Researcher: The target is an Activator of Hsp90 ATPase homologue 1/2-like C-terminal domain-containing protein from a Bacteroidota bacterium: MAHIRLRRTIPADKSTVFDALTIQEYISGWFAPHVIATPVSGTYAAFAFDEDQHFKVLLSEIVRDEKIVWEYTGGNLDWDHSRIVFRLEETGKGKTLLTFSQSELPDTGKVDKWRNSWSNFLDQLKRFVLKELSHA

The starting nanobody is: EVQLVESGGGLVQAGGSLRLFCAASGFTLSNSITAWLRQAPGKRREWVALIFADNDTIYADSVKDRFTISRDNAKNTVSLQMNSLKPEDTAIYFCARIDSGGNLLWGQGTQVTVSS

The two are predicted to dock like this:
């Protein structure tokens, strides 16, 4: 099994970053254009990029402003059994350290592809937070 | 020519049921992601339900356990069975398909009005 770990410092409060990761309309601004999500533990979320790239996760754990867990439950990606974790830590001065991990990935030789994709998505998240949420 | 046409809307008493239909022409729904969305007066369009190509489904929490999305491949249709309707379910309901480019294709919508 393979693992991906990434980190980003985002100059915004934990609550702003948490909202970007959990509110359906905000997720559609940085991740997938088509999202169904309710930020409640035990619910399912779906992400569709197009008819060829889509998946569903169980929101198995949500701790306000601290932690979000997506467990892959189906779709057309090779992520069977994988678990995605977003952790938020305040670094002071209105900044948040986001720690991303994806574990239990099948060892299919595609780990670098997924790491690069997540690296790009986390950069999009940072831009979305700064341009769309922090200047309200 | 690719089209989606919604039907089955109407006026219904609270607690009642309706079944909406979405007919596709110019493409096959069996390998597509199909969704129902709705737009209430003065509100943004919101997702109601999705059905994936493998028949897995997901619902908005507000309709879970009351609405059922299903697909009939022989008729090339998707339907939405709506039970235990509430006035808050009053909206224009749209069927939509997500294409290979990630764009939504949807129809003109069908009005559902739930009276108290």
């Amino acid at each position: 099994m393979a693992h991906i770990r990434l980190r980003r410092t985002i100059p915004a409060d934990k609550s702003t970053v948490f909202d970007a990761l959990t509110i359906q309309e905000y997720i559609s601004g940085w991740f997938a254009p088509h999202v169904i999500a309710t930020p409640v533990s035990g619910t399912y979320a779906a992400f569709a990029f197009d008819e060829d790239q889509h998946f569903k996760v169980l929101l198995s754990e949500i701790v306000r402003d601290e932690k979000i867990v997506w467990e892959y439950t189906g779709g057309n990606l090779d992520w069977d059994h994988s678990r995605i974790v977003f952790r938020l830590e305040e670094t002071g001065k209105g900044k948040t350290l986001l720690t991303f991990s994806q574990s239990e990935l099948p060892d299919t030789g595609k780990v670098d592809k997924w790491r690069n994709s997540w690296s790009n998505f986390l950069d999009q998240l940072k831009r979305f937070v700064l341009k769309e949420l922090s200047h309200a | 020519e690719v089209q989606l046409v919604e039907s089955g809307g109407g006026l219904v008493q609270a607690g009642g049921s309706l079944r909406l239909f979405c007919a596709a022409s110019g493409f096959t729904l069996s390998n597509s992601i199909t969704a129902w969305l709705r737009q209430a007066p003065g509100k943004r369009r919101e997702w109601v339900a999705l059905i994936f190509a493998d028949n897995d489904t997901i619902y908005a929490d507000s309709v879970k356990d009351r609405f059922t999305i299903s697909r009939d491949n022989a008729k090339n249709t998707v339907s939405l069975q709506m039970n235990s309707l509430k006035p808050e379910d009053t909206a224009i309901y749209f069927c939509a398909r997500i294409d290979s480019g990630g764009n939504l294709l949807w129809g003109q919508g069908t009005q559902v009005t739930v009276s108290s």

Where does it sit?

Modeller: On the target's strands around His34, Ile36, Ala46, His54 and Lys56, and the acidic stretch at Asp50 and Glu51. All structures and binding outcomes here come from computation, not measurement. Numbering is sequential along each chain.

Researcher: The first step makes Arg97Gln and Gly101Asn in the binder's CDR3. Arg97 forms a salt bridge with target Glu51, and Gly101 grazes target Asp50.

Modeller: The pair is predicted to weaken binding, and no reliable pose emerges. Neutral glutamine cannot keep the salt bridge, though either replacement could be responsible.

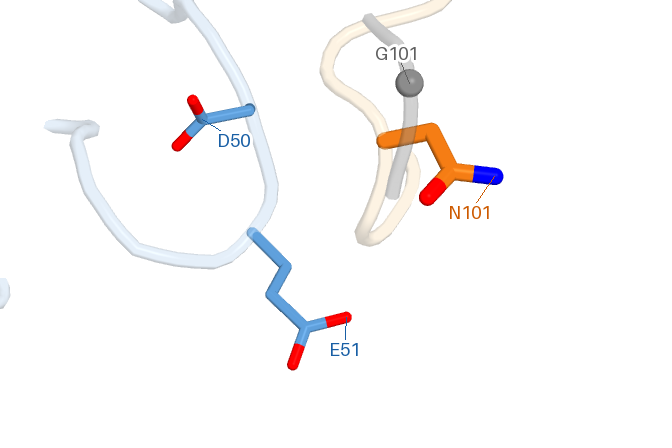
Gly101Asn near target Asp50 and Glu51, with the old side chain gray, the new one orange and target residues blue. Each close-up shows one of several predicted models, with close polar atoms joined by dashes; only those that persist from model to model count as bonds in the text.

Researcher: What about Ile33Val with Gly102Ala? Ile33, in CDR1, rests against target Glu51 and His54, while Gly102's backbone hydrogen-bonds to target His34.

Modeller: This variant is predicted to bind more weakly, with its placement uncertain. Valine may reach less far, or alanine may crowd the loop.

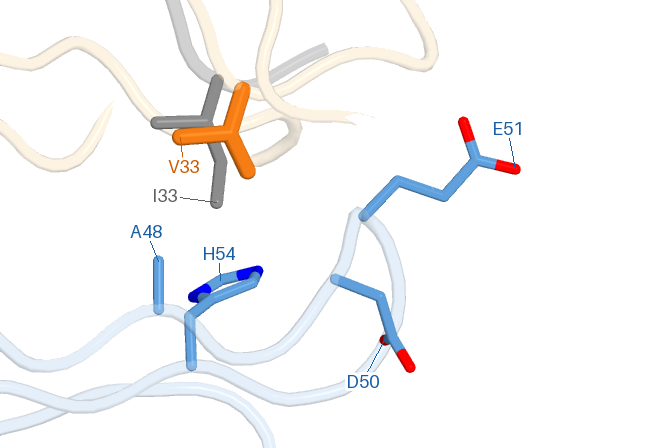
Ile33Val beside target Glu51 and His54.

Researcher: And Gly102Ser alone, at that same hydrogen bond?

Modeller: It is computed to be strongly unfavorable, without a trustworthy pose. The loop may need glycine's small size or backbone freedom.

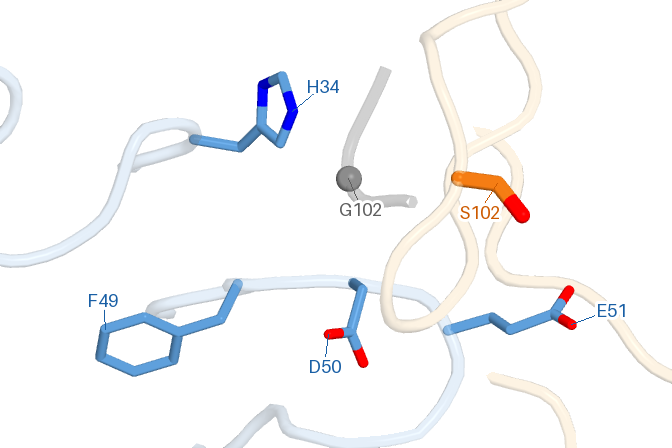
Gly102Ser laid onto the earlier pose, near target His34 and Asp50.

Researcher: Next come Ile58Pro and Ile98Val. CDR2's Ile58 covers target Ile36, Tyr44, Ala45, Ala46 and Lys56; CDR3's Ile98 meets target His34 and Asp50.

Modeller: Predicted binding is much weaker, and the pose is unsettled. Proline could distort the binder's strand, but valine's shorter reach may also contribute.

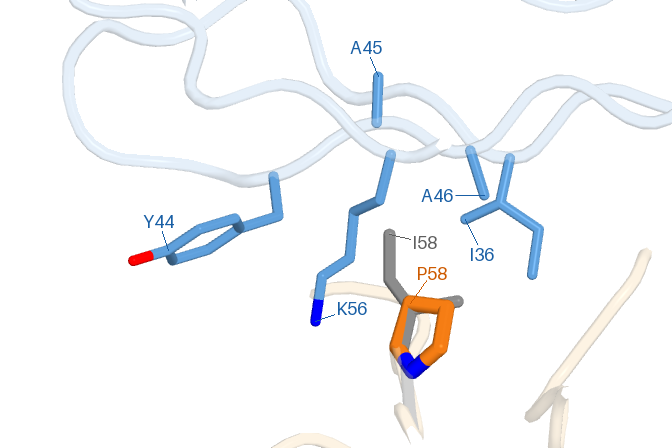
Ile58Pro laid onto the earlier pose, facing target Ile36, Ala46 and Lys56.

Researcher: How about Ile33Gly with Asp56Leu? Ile33 touches target Glu51 and His54, and the binder's Asp56 forms a salt bridge with target Lys56.

Modeller: Together they are predicted to weaken binding greatly. No dependable pose remains, plausibly because a packing side chain and a charge disappear at once.

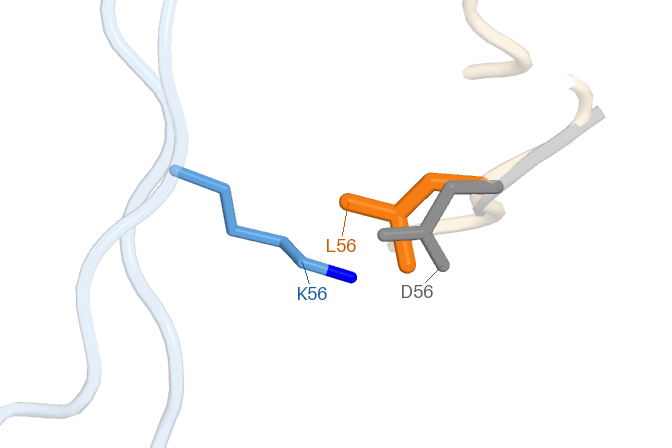
Asp56Leu laid onto the earlier pose, beside target Lys56.

Researcher: Ile98Leu and Leu104Val change two binder residues that lean on target His34. What happens?

Modeller: The design is predicted to bind far more weakly and has no convincing placement. Both remain hydrophobic, so shape probably matters here.

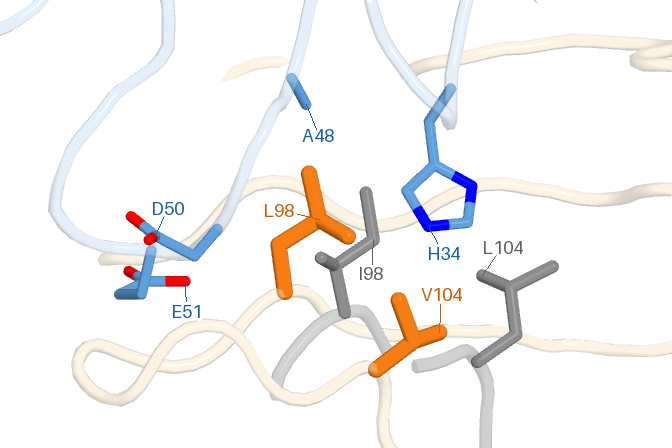
Ile98Leu and Leu104Val around target His34 and Asp50.

Researcher: Ile98Lys puts a positive charge where isoleucine contacts target His34 and Asp50.

Modeller: That is computed to be very unfavorable, with the pose again uncertain. Burying a charge may cost more than the nearby acid repays.

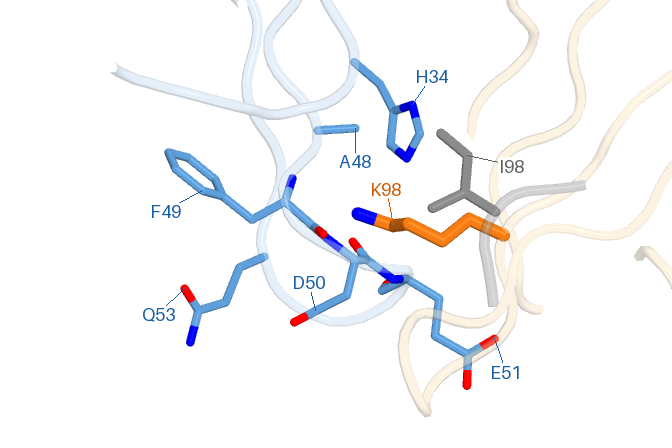
Ile98Lys laid onto the earlier pose, near target His34, Asp50 and Glu51.

Researcher: What does Ile58Val do, where isoleucine spans the target patch from Ile36 to Lys56?

Modeller: It is predicted to strengthen binding and becomes the running best. Valine keeps target Ile36, Ala46 and Lys56 while releasing Tyr44 and Ala45. The smaller branched side chain may settle more easily, but the contacts alone don't explain the gain.

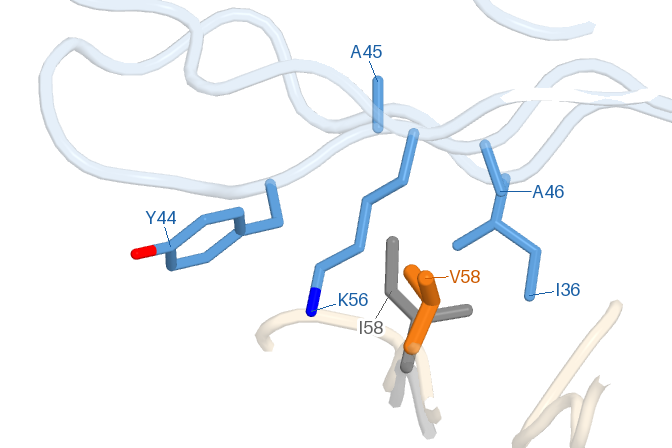
Ile58Val against target Ile36, Ala46 and Lys56.

Researcher: On that background come Ser32Arg and Asp99Leu. CDR1's Ser32 just brushes target Glu51, and CDR3's Asp99 hydrogen-bonds to it backbone to backbone.

Modeller: This design is predicted to bind much more tightly, so both carry forward. Arg32 forms a salt bridge with target Glu51, Leu99 keeps the backbone bond, and binder Phe52 gains contact with target Ala46 and Phe55. Adding a positive charge and removing a negative one probably suits this acidic loop, though their shares are unknown.

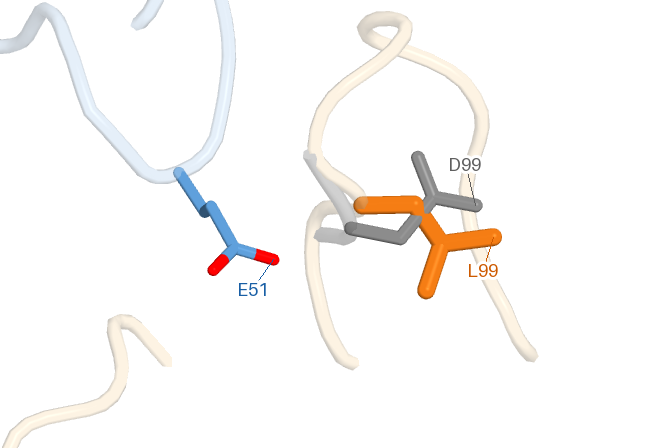
Asp99Leu beside target Glu51.

Researcher: How does Gly102Ser fare on this running best, where glycine still bonds to target His34?

Modeller: It is predicted to weaken binding sharply. Serine only skims target Pro33 and His34, and the hydrogen bond is gone. Binder Ile33 and Ser100 lose target Glu51, and binder Arg44 loses a salt bridge to target Glu25. A side chain here seems to displace the loop.

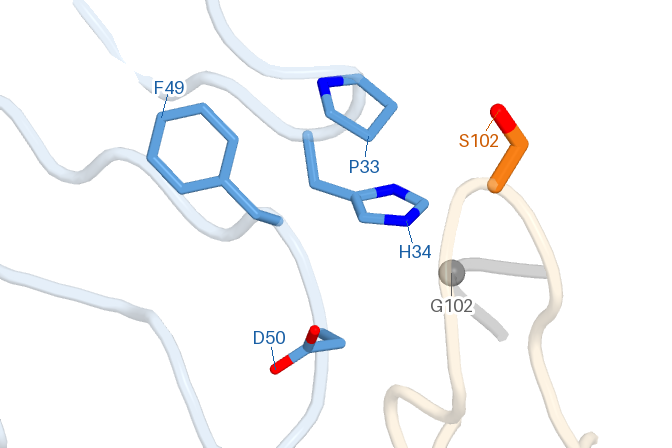
Gly102Ser near target Pro33 and His34.

Researcher: Then Ile33Leu with Ala53Pro? Ile33 lies against target Glu51 and His54, whereas CDR2's Ala53 has no consistent contact.

Modeller: The combination is computed to be favorable and becomes the running best. Leu33 and Pro53 both contact target His54, and binder Val58 reaches target Ala45. Enclosing the histidine, perhaps with a stiffer CDR2, may outweigh losing the binder's Arg44 salt bridge and its Glu51 contacts from positions 33 and 100.

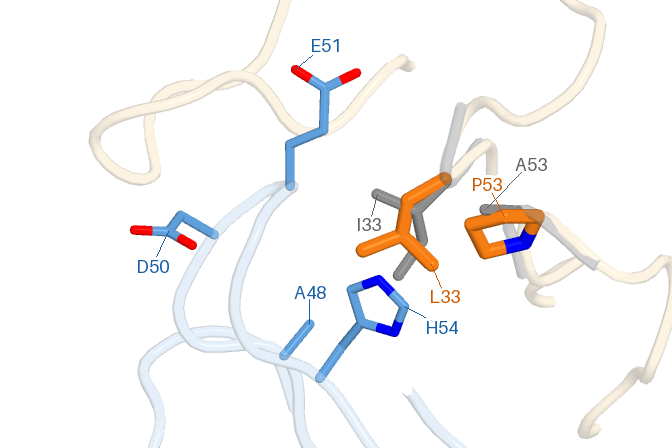
Ile33Leu and Ala53Pro around target His54.

Researcher: What of Gly101Pro, where glycine lightly touches target Asp50?

Modeller: Much weaker binding is predicted. Proline makes only glancing contacts with target Pro33, His34, Phe49 and Asp50, and its ring may restrict a turn that needs flexibility.

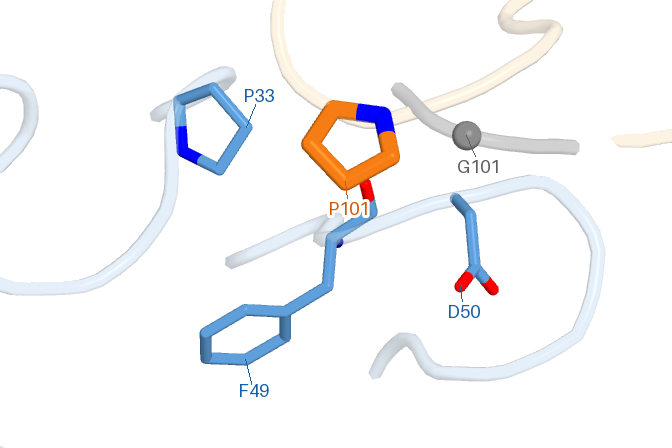
Gly101Pro near target Pro33, Phe49 and Asp50, with the old binder laid onto the new pose.

Researcher: Consider Leu33Phe and Leu99Val. Leu33 sits on target His54, and Leu99 makes the backbone bond to target Glu51.

Modeller: They are computed to be markedly unfavorable. Phe33 adds target Ala48, but Val99 loses the backbone bond and binder Val58 leaves target Ala45. Either the bulky ring or valine's branching could shift CDR3.

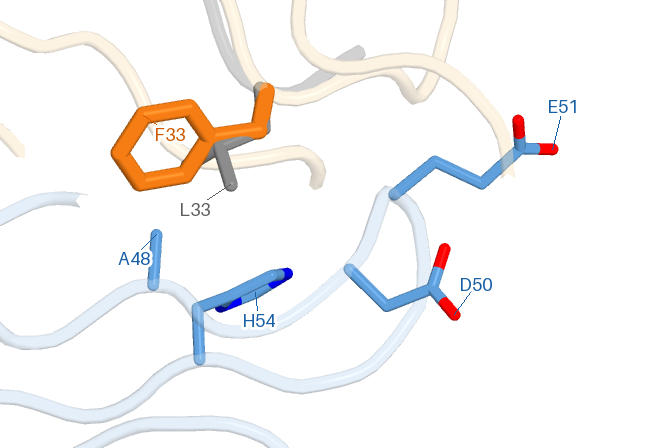
Leu33Phe beside target Ala48 and His54.

Researcher: And Ile98Leu with Leu104Ile? Both original residues touch target His34, and Ile98 also touches Asp50.

Modeller: The result is predicted to bind far more weakly. Those contacts persist and Leu98 adds target Ala48, yet binder Leu99 loses its backbone bond to target Glu51. Altered branching may nudge the loop out of alignment.

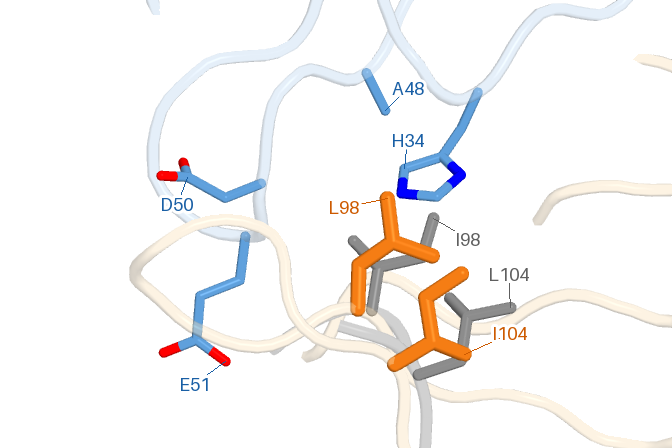
Ile98Leu and Leu104Ile near target His34, Ala48 and Asp50.

Researcher: What about Ile98Val by itself, against target His34 and Asp50?

Modeller: It is predicted to weaken binding. Valine keeps both partners, so the contacts offer no explanation; with one carbon fewer, it may fill the space less well.

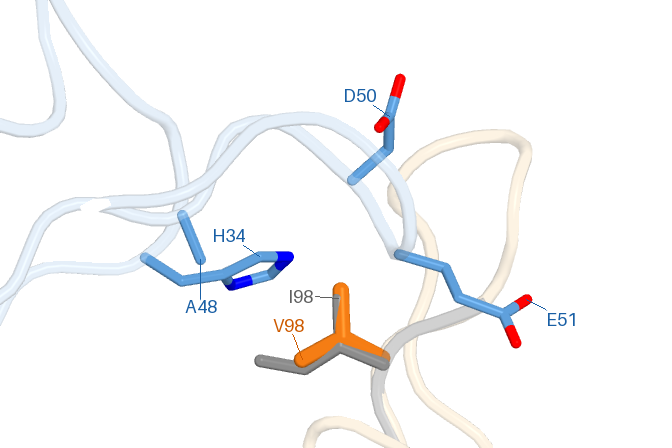
Ile98Val next to target His34 and Asp50.

Researcher: Phe52Gly and Tyr59Phe are both in CDR2. Phe52 covers target Ala46, His54, Phe55 and Lys56, while Tyr59 grazes target Ile36.

Modeller: Predicted binding becomes far weaker. Gly52 scarcely reaches target His54, Phe59 still grazes Ile36, and binder Asp56 and Val58 lose some packing. The missing ring is the likelier cause, though it isn't isolated.

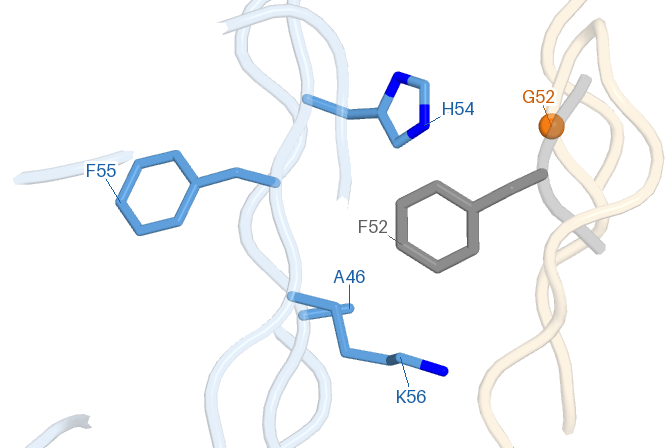
Phe52Gly facing target Ala46, His54, Phe55 and Lys56.

Researcher: How do Val58Phe and Ile98Tyr fare? Val58 contacts target Ile36, Ala45, Ala46 and Lys56; Ile98 contacts target His34 and Asp50.

Modeller: The pair is computed to be highly unfavorable. Phe58 adds target Tyr44, Tyr98 adds Ala48 and Glu51, and new polar contacts appear elsewhere. However, binder Thr57 and Gly102 lose their backbone bonds to target Lys56 and His34, and framework Trp47 leaves target Ile36. The rings probably wedge the surfaces out of position.

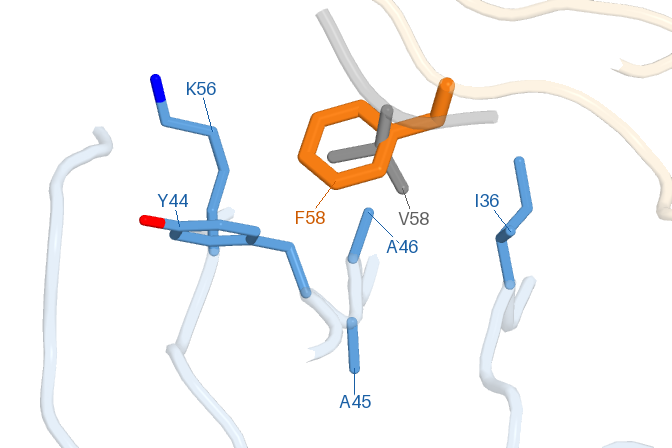
Val58Phe against target Ile36, Tyr44, Ala46 and Lys56.

Researcher: And Leu33Ser with Asp56Trp? Leu33 rests on target His54, and Asp56 pairs with target Lys56.

Modeller: This variant is predicted to bind much more weakly. Ser33 hydrogen-bonds to target His54, and Trp56 lies against target Lys56, Thr73 and Gly74. These apparently fail to replace the leucine packing and the salt bridge.

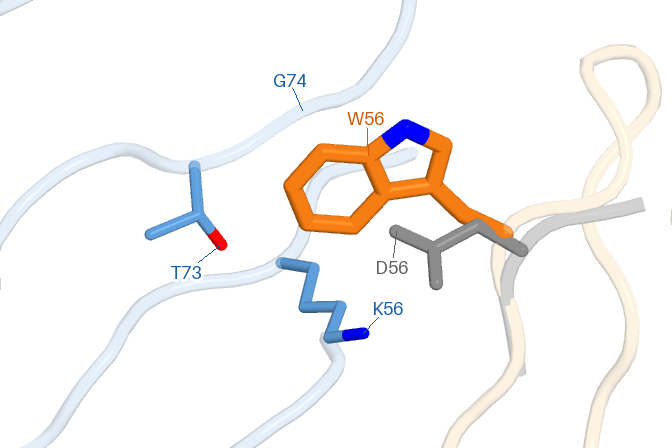
Asp56Trp near target Lys56, Thr73 and Gly74.

Researcher: Which design comes out best overall?

Modeller: The one carrying Ser32Arg, Ile33Leu, Ala53Pro, Ile58Val and Asp99Leu. It is predicted to bind far more tightly than the start, with a confidently modelled interface: EVQLVESGGGLVQAGGSLRLFCAASGFTLSNRLTAWLRQAPGKRREWVALIFPDNDTVYADSVKDRFTISRDNAKNTVSLQMNSLKPEDTAIYFCARILSGGNLLWGQGTQVTVSS

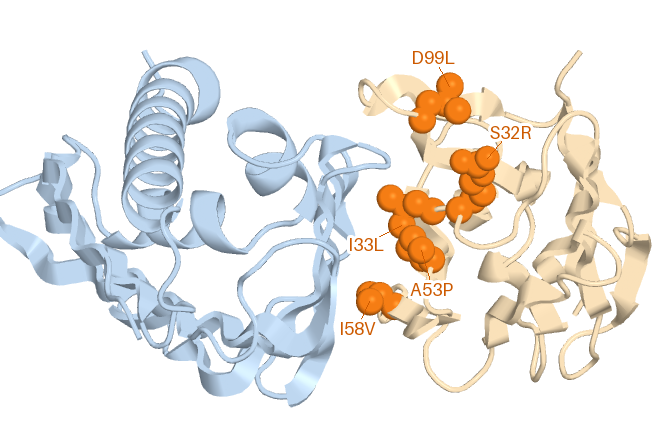
The final complex, with the target pale blue, the binder pale orange and side chains that differ from the start as orange spheres.

Researcher: So what does this target want from a binder?

Modeller: The predictions favor positive charge facing target Glu51, from binder Arg32 and Arg97, with an uncharged Leu99 holding the backbone bond. Target His54 suits the nonpolar enclosure of Leu33, Phe52 and Pro53, and target Lys56 suits the acidic Asp56. The patch at target Ile36 and Ala46 prefers a compact Val58. Around target His34, they favor Trp47, Ile98 and Leu104, with glycines at 101 and 102. Several of these preferences rest on paired replacements, and Trp47 is never varied.

The predictions disfavor side chains at 102, proline at 101, reshaping Ile98, and combinations that remove salt bridges or the Phe52 ring. Larger residues that add contacts fare poorly when the backbone hydrogen bonds are lost.